# A nanobody against a cystatin-C-like protein

The target is a cystatin-C-like protein from Polypteridae.

Target sequence: MASLRLSTCLLLCGVLITWCQIPGGHMPVPVDRADVKEAAKFAIDEYNKISNDKYLSILKEITKAETQVVEGVIYYMDVMIERTRCEKDQGLNSNCSYCQGQKLCHFKVLEVLWKHYTELLESQCDEIIGHWVSLL

Starting nanobody, numbered sequentially along the chain: EVQLQASGGGLVQPGGSLRLSCAASGITSSPVLMSWYRQAPGKQREVVATITYKGNTLYQDSVEGRFTISRDMAKNTVYLQMNSLKPEDTAVYFCNALILDGGARQYWGQGTQVTVSS

Backbone model:
């Protein structure tokens, strides 16, 4: 049945190939899919290792996810993270429950499926703050 | 246009060595992955080794310890040093590059034949 599905896809895409096969295109995927959650967790763990912030950031919400199937999978995710009050070198403690701010991050995560190897390709994060208080 | 040119194949005795090269041309950004695949007669193509843009290397179990993938980032060239070759390594070897140039795209080189026999 897998080979029949592939053949059926090729027949359907024979007329629709230009529509359903977009070279270099991204495919939207559910944000609550298990592999998306795992990729986001990986990206945040890597972000915490490389950022200069002394405070640990944690997942708040995955707001958008897309994948691209290549030699593996590339995940393109928009992820809301919370900057906590716990310091990276202090381990998990009660301060990790308190939010100091939020960032929207764009992560690109490569998963090389044949070896279950994962690598963070890009992280770009912007503060999500309203300027409700004028400073000075 | 992106093109991959693989070279370095040949006939070698068991226990011998070969070094494959794959040069990428026409690229606008460094590949995020470069890989070597092989295809033996009557078999499906399989991945042999991969090098990531960060320089991490991944090997199929059957070649680990015998093959070494490396690269020259300035030349956009990947190499496969194949040592302690066995008859079961006989195959056509192909290079592959995954490049982000407006989206992720895979590019394949033409194969180079490796034959290991007495």
């Amino acid at each position: 049945m897998a080979s029949l599905r592939l053949s059926t896809c090729l027949l359907l895409c024979g007329v629709l190939i230009t529509w359903c096969q977009i070279p270099g295109g991204h495919m939207p995927v559910p944000v609550d899919r298990a592999d998306v959650k795992e990729a986001a967790k990986f990206a945040i763990d890597e972000y915490n290792k490389i950022s200069n912030d002394k405070y640990l950031s944690i997942l708040k919400e995955i707001t958008k996810a897309e994948t691209q199937v290549v030699e593996g999978v590339i995940y393109y995710m928009d992820v809301m993270i919370e900057r906590t009050r716990c310091e990276k070198d202090q381990g998990l403690n009660s301060n990790c429950s308190y939010c100091q701010g939020q960032k929207l991050c764009h992560f690109k995560v490569l998963e090389v499926l044949w070896k279950h190897y994962t690598e963070l390709l890009e992280s770009q994060c912007d503060e999500i703050i309203g300027h409700w208080v004028s400073l000075l | 246009e992106v093109q991959l040119q693989a070279s370095g194949g040949g006939l070698v005795q068991p226990g011998g060595s070969l070094r494959l090269s794959c040069a990428a041309s026409g690229i606008t950004s460094s590949p995020v992955l470069m890989s070597w695949y092989r295809q033996a007669p009557g078999k499906q193509r399989e991945v042999v080794a991969t090098i990531t843009y960060k320089g991490n290397t991944l090997y199929q179990d059957s070649v680990e310890g015998r093959f070494t993938i490396s690269r020259d980032m300035a030349k956009n060239t990947v190499y496969l040093q194949m040592n302690s070759l066995k008859p079961e390594d006989t195959a056509v070897y192909f290079c592959n590059a995954l490049i982000l140039d407006g989206g992720a795209r895979q590019y394949w080189g033409q194969g180079t034949q490796v034959t290991v026999s007495s």

Every structure and binding effect we discuss here is computed, and none has been measured.

## The CDR1 and CDR3 contacts

We begin with V32I and G103S. The binder's V32 has no steady contact, while G103 only grazes the target's G24 and Q68. Were the binder to take on both swaps, the predicted result would be better binding, so this mutant becomes our working design. I32 rests against the target's L121, and S103 hydrogen-bonds to its H26 and Q68, though the binder's A104 stops packing against Q68. Either the added methyl or the added hydroxyl could account for the gain.

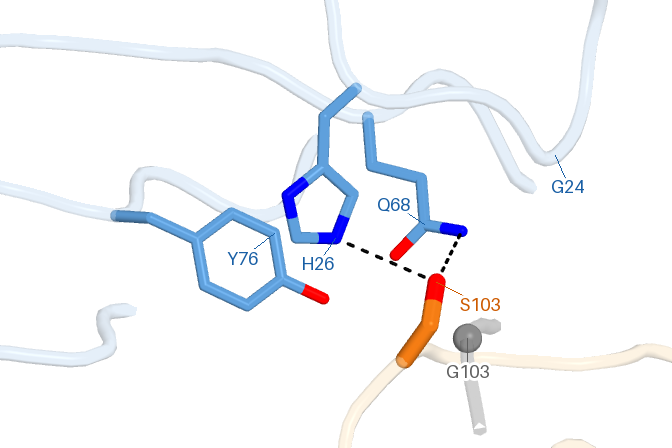
G103S beside the target's G24, H26, Q68 and Y76, with the old side chain gray, the new one orange and target residues blue. In every panel, a dashed line is a polar contact in that particular model; some don't hold up in repeat predictions, and the text doesn't count them.

## CDR2 and CDR3 across the target's strands

Next come L58G and L98F. L58 lies against the target's V112, W114, K115 and Y117, and L98 against its V70. With these swaps in place, the target is predicted to be engaged far worse than by the working design. No reliable complex emerges. Glycine may leave a hydrophobic patch uncovered, or phenylalanine may crowd V70.

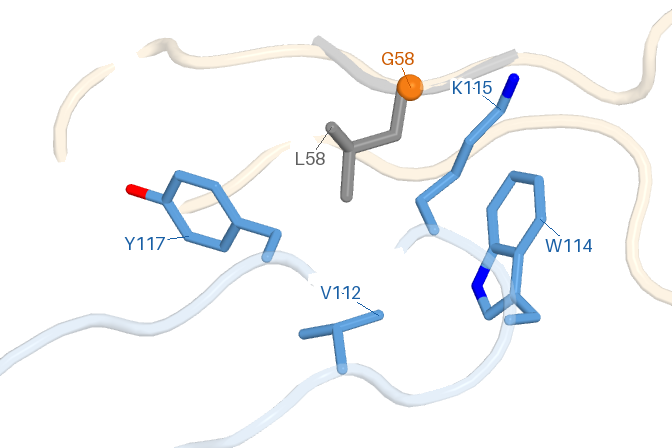
L58G, overlaid on the earlier pose, with the target's V112, W114, K115 and Y117.

Now take Y53R, N56R and L58V. Y53 brushes the target's E119, N56 packs and hydrogen-bonds with its Y117, and L58 covers the patch we just met. With this trio, predicted binding falls sharply, and the binder's placement becomes uncertain. Valine may be too short for the patch, but we cannot separate it from the arginines.

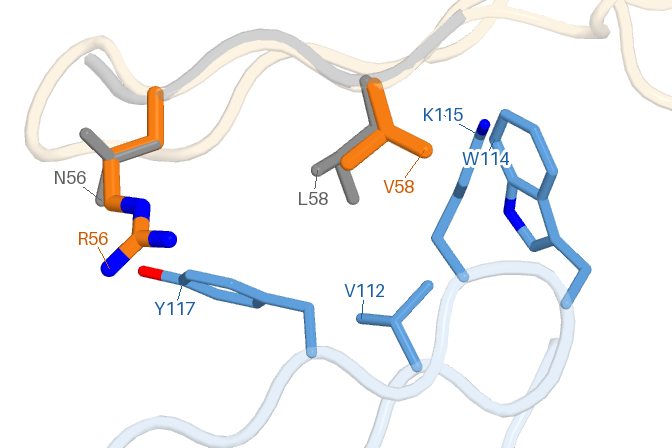
L58V and N56R, overlaid on the earlier pose, with the target's V112, W114, K115 and Y117.

Consider T52Q, L100F and S103I. T52 sits against the target's Y117, L100 skims its Y76, K108 and L121, and S103 bonds to H26 and Q68. Adopting these swaps would bring a large predicted loss of binding. There is no trustworthy structure to inspect, but isoleucine cannot make serine's side-chain hydrogen bonds, and all three replacements need more room.

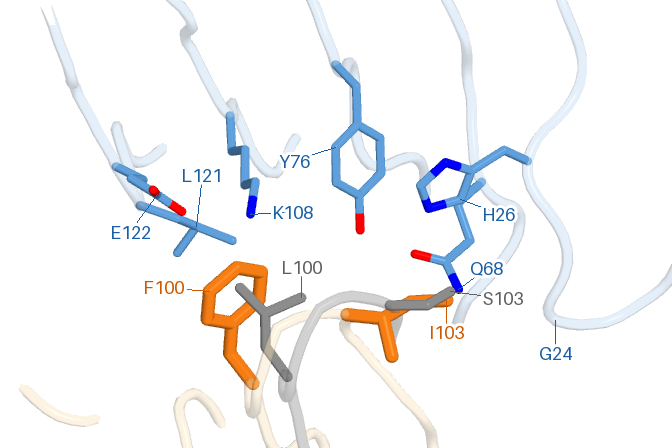
S103I and L100F with the target's G24, H26, Q68, Y76, K108, L121 and E122.

L100M changes that lightly touching leucine alone. In the model, this mutant engages the target about as well as the working design, which we keep. Methionine grazes the same target residues, plus I74, so one flexible hydrophobic side chain seems to stand in for another.

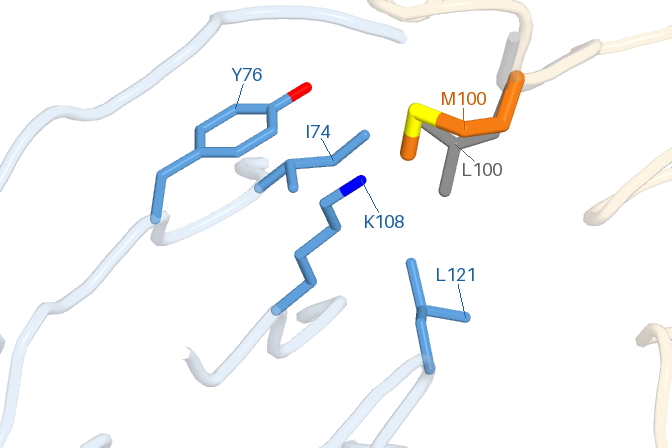
L100M with the target's I74, Y76, K108 and L121.

Y53S and L58F revisit the light touch on the target's E119 and the patch around its W114. With both in place, predicted binding stays about level, and neither is kept. S53 still brushes E119, while F58 holds W114, K115 and Y117 but loses V112. The binder's L100 and G102 gain contacts with the target's K108, and L100 also with L121, while S103 lets go of Q68. A large hydrophobic ring apparently serves at 58.

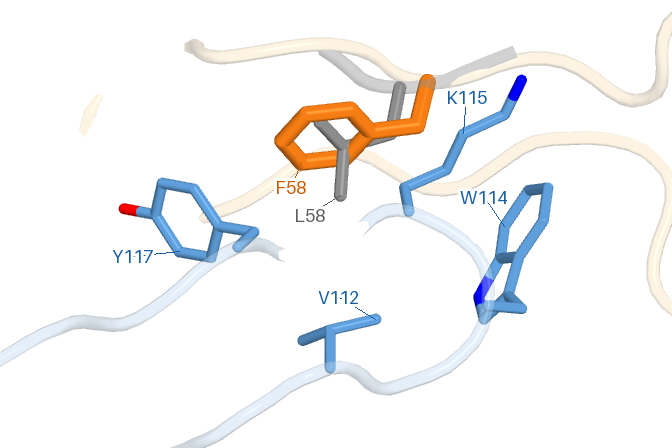
L58F with the target's V112, W114, K115 and Y117.

L58T and L100K alter the leucine on that patch and the leucine skimming the target's Y76, K108 and L121. Were the binder to take them on, we would expect much weaker binding. The model finds no convincing arrangement. Threonine is smaller and more polar than leucine, and lysine would bring positive charge near K108, so either could be responsible.

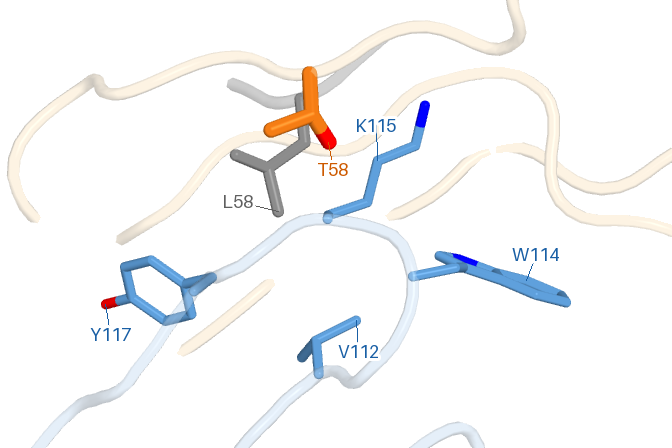
L58T with the target's V112, W114, K115 and Y117.

## The CDR2 tip and its neighbors

Y53D replaces only the tyrosine that brushes the target's E119. The target is now predicted to be engaged better, and D53 enters the working design. Yet it puts a negative charge near the negative E119. The binder's L100 settles against the target's K108 and L121, and G102's backbone bonds to K108, but those contacts also appear in the Y53S and L58F mutant without a gain. The contacts do not really explain this result.

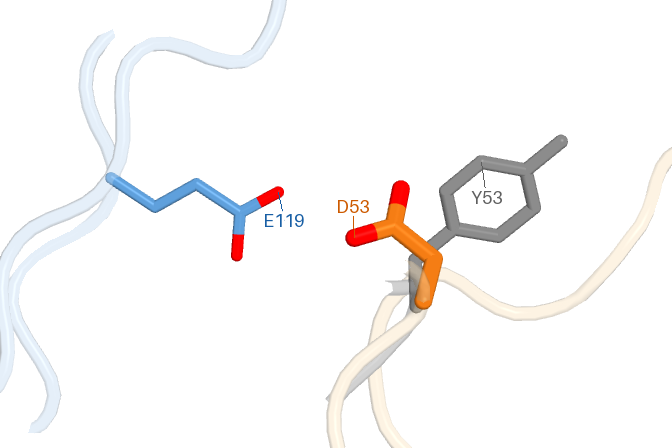
Y53D with the target's E119.

Y59H changes a residue whose backbone hydrogen-bonds to the target's K115. With histidine there, computed binding holds about steady, so we stay with tyrosine. The bond survives, presumably because it does not need a particular side chain, and the binder's T50 adds packing against the target's E71.

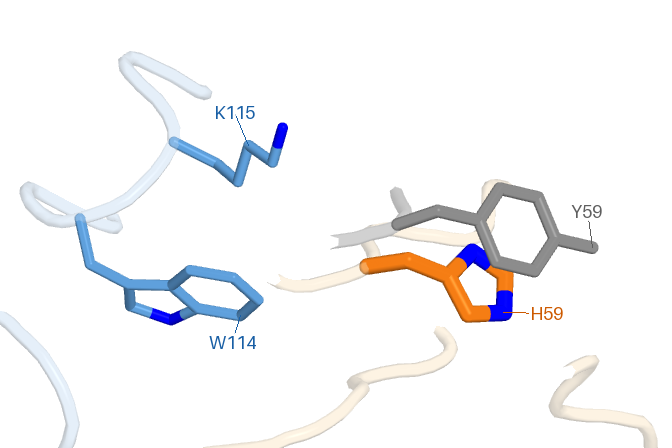
Y59H with the target's W114 and K115.

Now Y59H is joined by L98Y and G102L. Besides the backbone bond at 59, this involves L98's packing on the target's V70 and G102's backbone bond to its K108. The predicted result is a large loss of binding, with no dependable placement of the binder. Since H59 is tolerated alone, suspicion falls on CDR3. This is the second aromatic at 98 in a much weaker mutant, hinting at limited room beside V70.

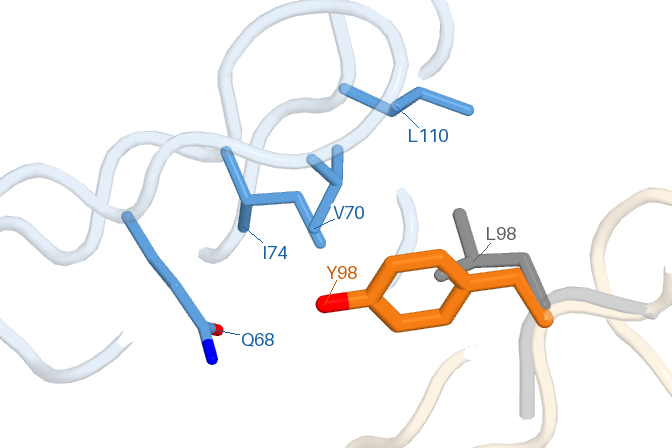
L98Y, overlaid on the earlier pose, with the target's Q68, V70, I74 and L110.

Our next mutant carries S30I, N56V and D101R. S30 and D101 have no steady partners, while N56 packs and hydrogen-bonds with the target's Y117. The model has this mutant engaging the target better than the working design, and all three swaps go forward. V56 keeps the packing without the hydrogen bond, and I30 and R101 make no lasting contact. The binder's S103 gains packing on the target's H26 but loses its bond to Q68. Valine may suit the aromatic face of Y117, though the credit belongs to the set.

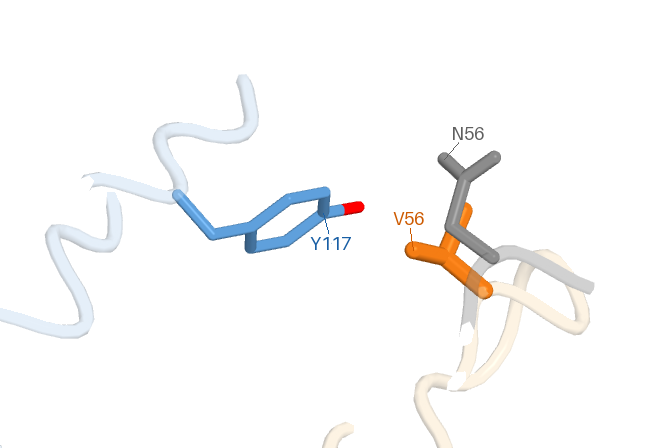
N56V with the target's Y117.

## The CDR3 backbone

G102Y and A104D replace small residues that bind through their backbones, G102 to the target's K108 and A104 by now to its Q68 and Y76. With these swaps, predicted binding drops steeply, and no credible complex forms. Perhaps aspartate's charge is awkward so close to the target, or the tyrosine ring disturbs the loop.

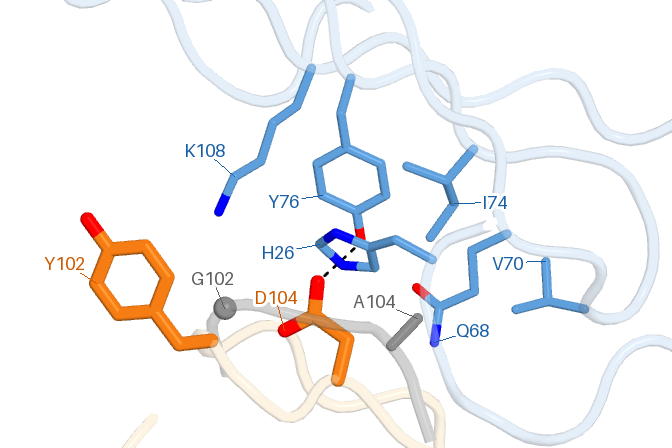
A104D and G102Y with the target's H26, Q68, V70, I74, Y76 and K108.

T50N and A104N test that alanine again, along with the threonine that hydrogen-bonds to the target's E71. Taking them on would mean a large loss of predicted binding. The binder's position is unresolved. Position 104 may dislike larger polar side chains, charged or not, although N50 could equally upset the bond to E71.

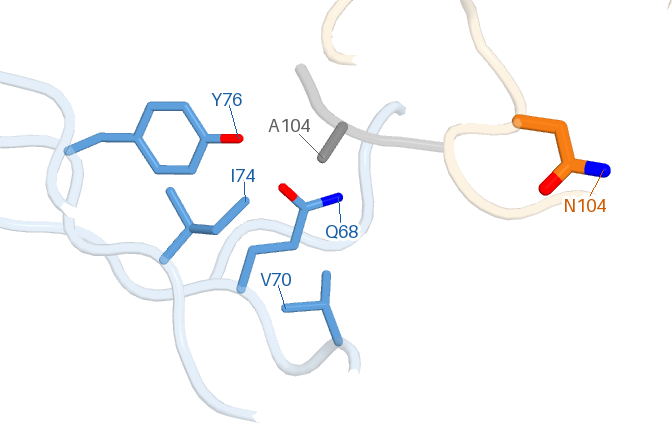
A104N, overlaid on the earlier pose, with the target's Q68, V70, I74 and Y76.

## Around the target's E119, K108 and E71

Turn to D53R and Q106N. D53 sits near the like-charged E119 of the target, and Q106 only skims its V70 and E71. With this pair, modelled engagement improves, and we have a new working design. R53 forms a salt bridge with E119 and a hydrogen bond to the backbone of the target's L121, while N106 has no steady contact. Charge pairing is the likely reason, although it is not isolated. It also suggests that the earlier loss with R53 came from its companions, R56 or V58.

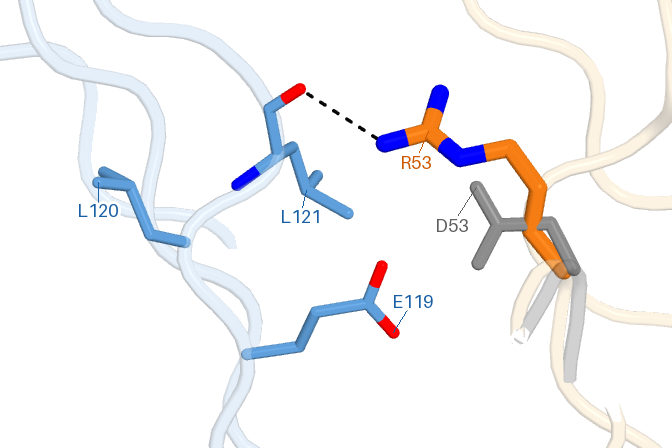
D53R with the target's E119, L120 and L121.

Y59H and G102L return, at the positions whose backbones bond to the target's K115 and K108. Predicted binding stays roughly where it is, and we keep neither. Both bonds persist, the binder's R101 adds a backbone bond to K108, and S103 regains the target's Q68. So 102 need not be glycine, which points further toward L98Y in the earlier triple mutant.

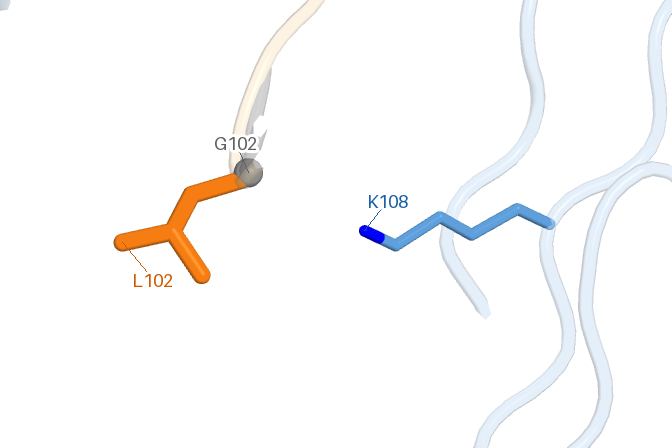
G102L with the target's K108.

Next are S35E and T52V. S35 hydrogen-bonds to the target's E71, and T52 leans on its Y117. Were the binder to take these on, binding is predicted to weaken greatly. V52 still packs on Y117 and S103 regains Q68, but E35 only grazes E71 and W114, and the binder's L33 comes away from the target's E71, L110 and V112. A longer, negative side chain probably pushes against E71.

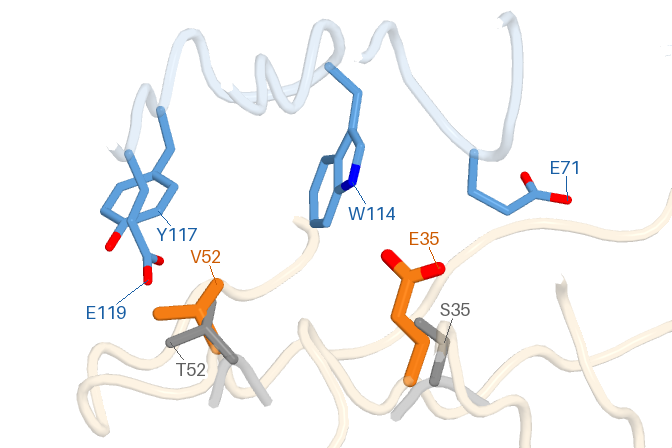
T52V and S35E with the target's E71, W114, Y117 and E119.

S35Y and R53K alter the serine bonded to the target's E71 and the arginine holding its E119 and L121. The target is predicted to be engaged far worse than by the working design. Y35 packs on E71 and bonds to its backbone, but the binder's T50 loses its own bond to E71, and L100 leaves the target's K108. S103 regains Q68, while K53 finds no steady partner. Tyrosine may crowd the site, and lysine's charge does not seem to reproduce arginine's grip.

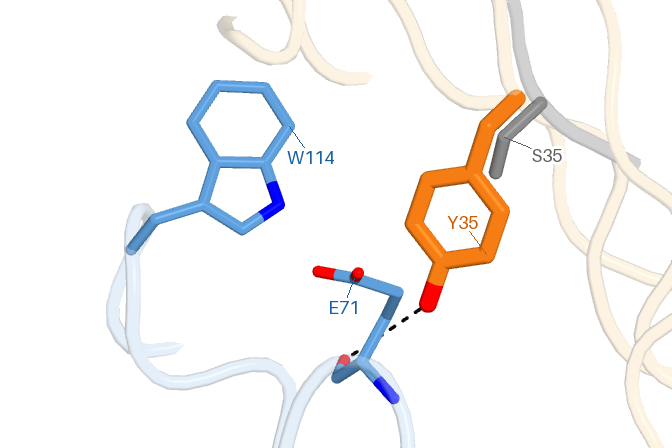
S35Y with the target's E71 and W114.

S29I and R101N change residues with no steady target contact. Computed binding stays about level, and the working design stands. Neither replacement finds a partner, which probably explains the indifference.

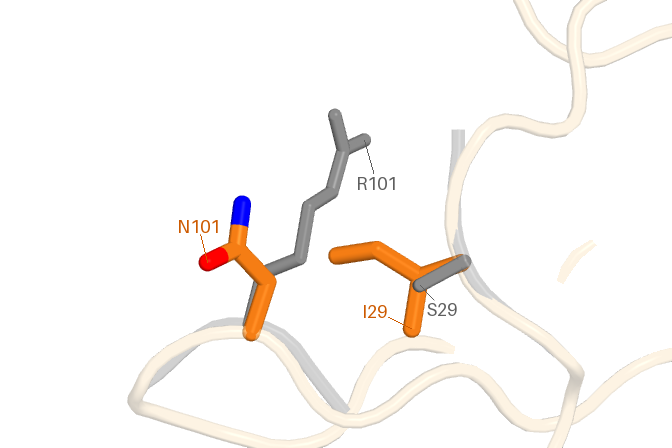
S29I and R101N, with no target residue close enough to be drawn.

## The interface as a whole

The best design overall carries S30I, V32I, Y53R, N56V, D101R, G103S and Q106N. It is predicted to bind far better than the starting nanobody, with a confidently modelled interface.

Final sequence: EVQLQASGGGLVQPGGSLRLSCAASGITSIPILMSWYRQAPGKQREVVATITRKGVTLYQDSVEGRFTISRDMAKNTVYLQMNSLKPEDTAVYFCNALILRGSARNYWGQGTQVTVSS

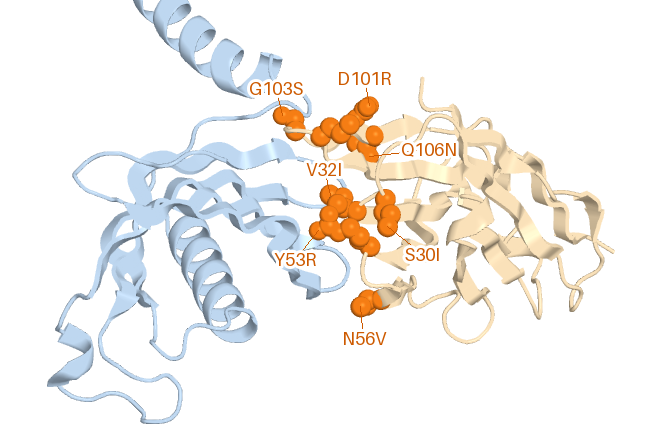
The final complex, with the target pale blue, the binder pale orange and side chains that differ from the start as orange spheres.

So what does this target want? Around its E71, the predictions favor hydrogen-bond donors: the binder's small S35 and T50, along with Y37, and with L33 packing alongside. The target's V112, W114, K115 and Y117 are best covered by a sizable hydrophobic residue at 58, leucine or phenylalanine. The binder's V47, T52 and V56 flank that patch, and its D61 pairs with K115. Facing the target's E119, the predictions favor arginine at 53.

Hydrophobic contacts also come from the binder's I32 and L100 on the target's L121, and L98 on its V70. In CDR3, the predictions favor serine at 103 for the target's H26 and alanine at 104, whose backbone bonds to Q68 and Y76. Positions 29, 59, 101 and 102 accept some variation.

They argue against acidic or bulky residues at 35, small ones at 58, aromatics at 98, larger polar ones at 104 and lysine at 53 or 100. Each of those appears only alongside other swaps, so these cautions remain inferences.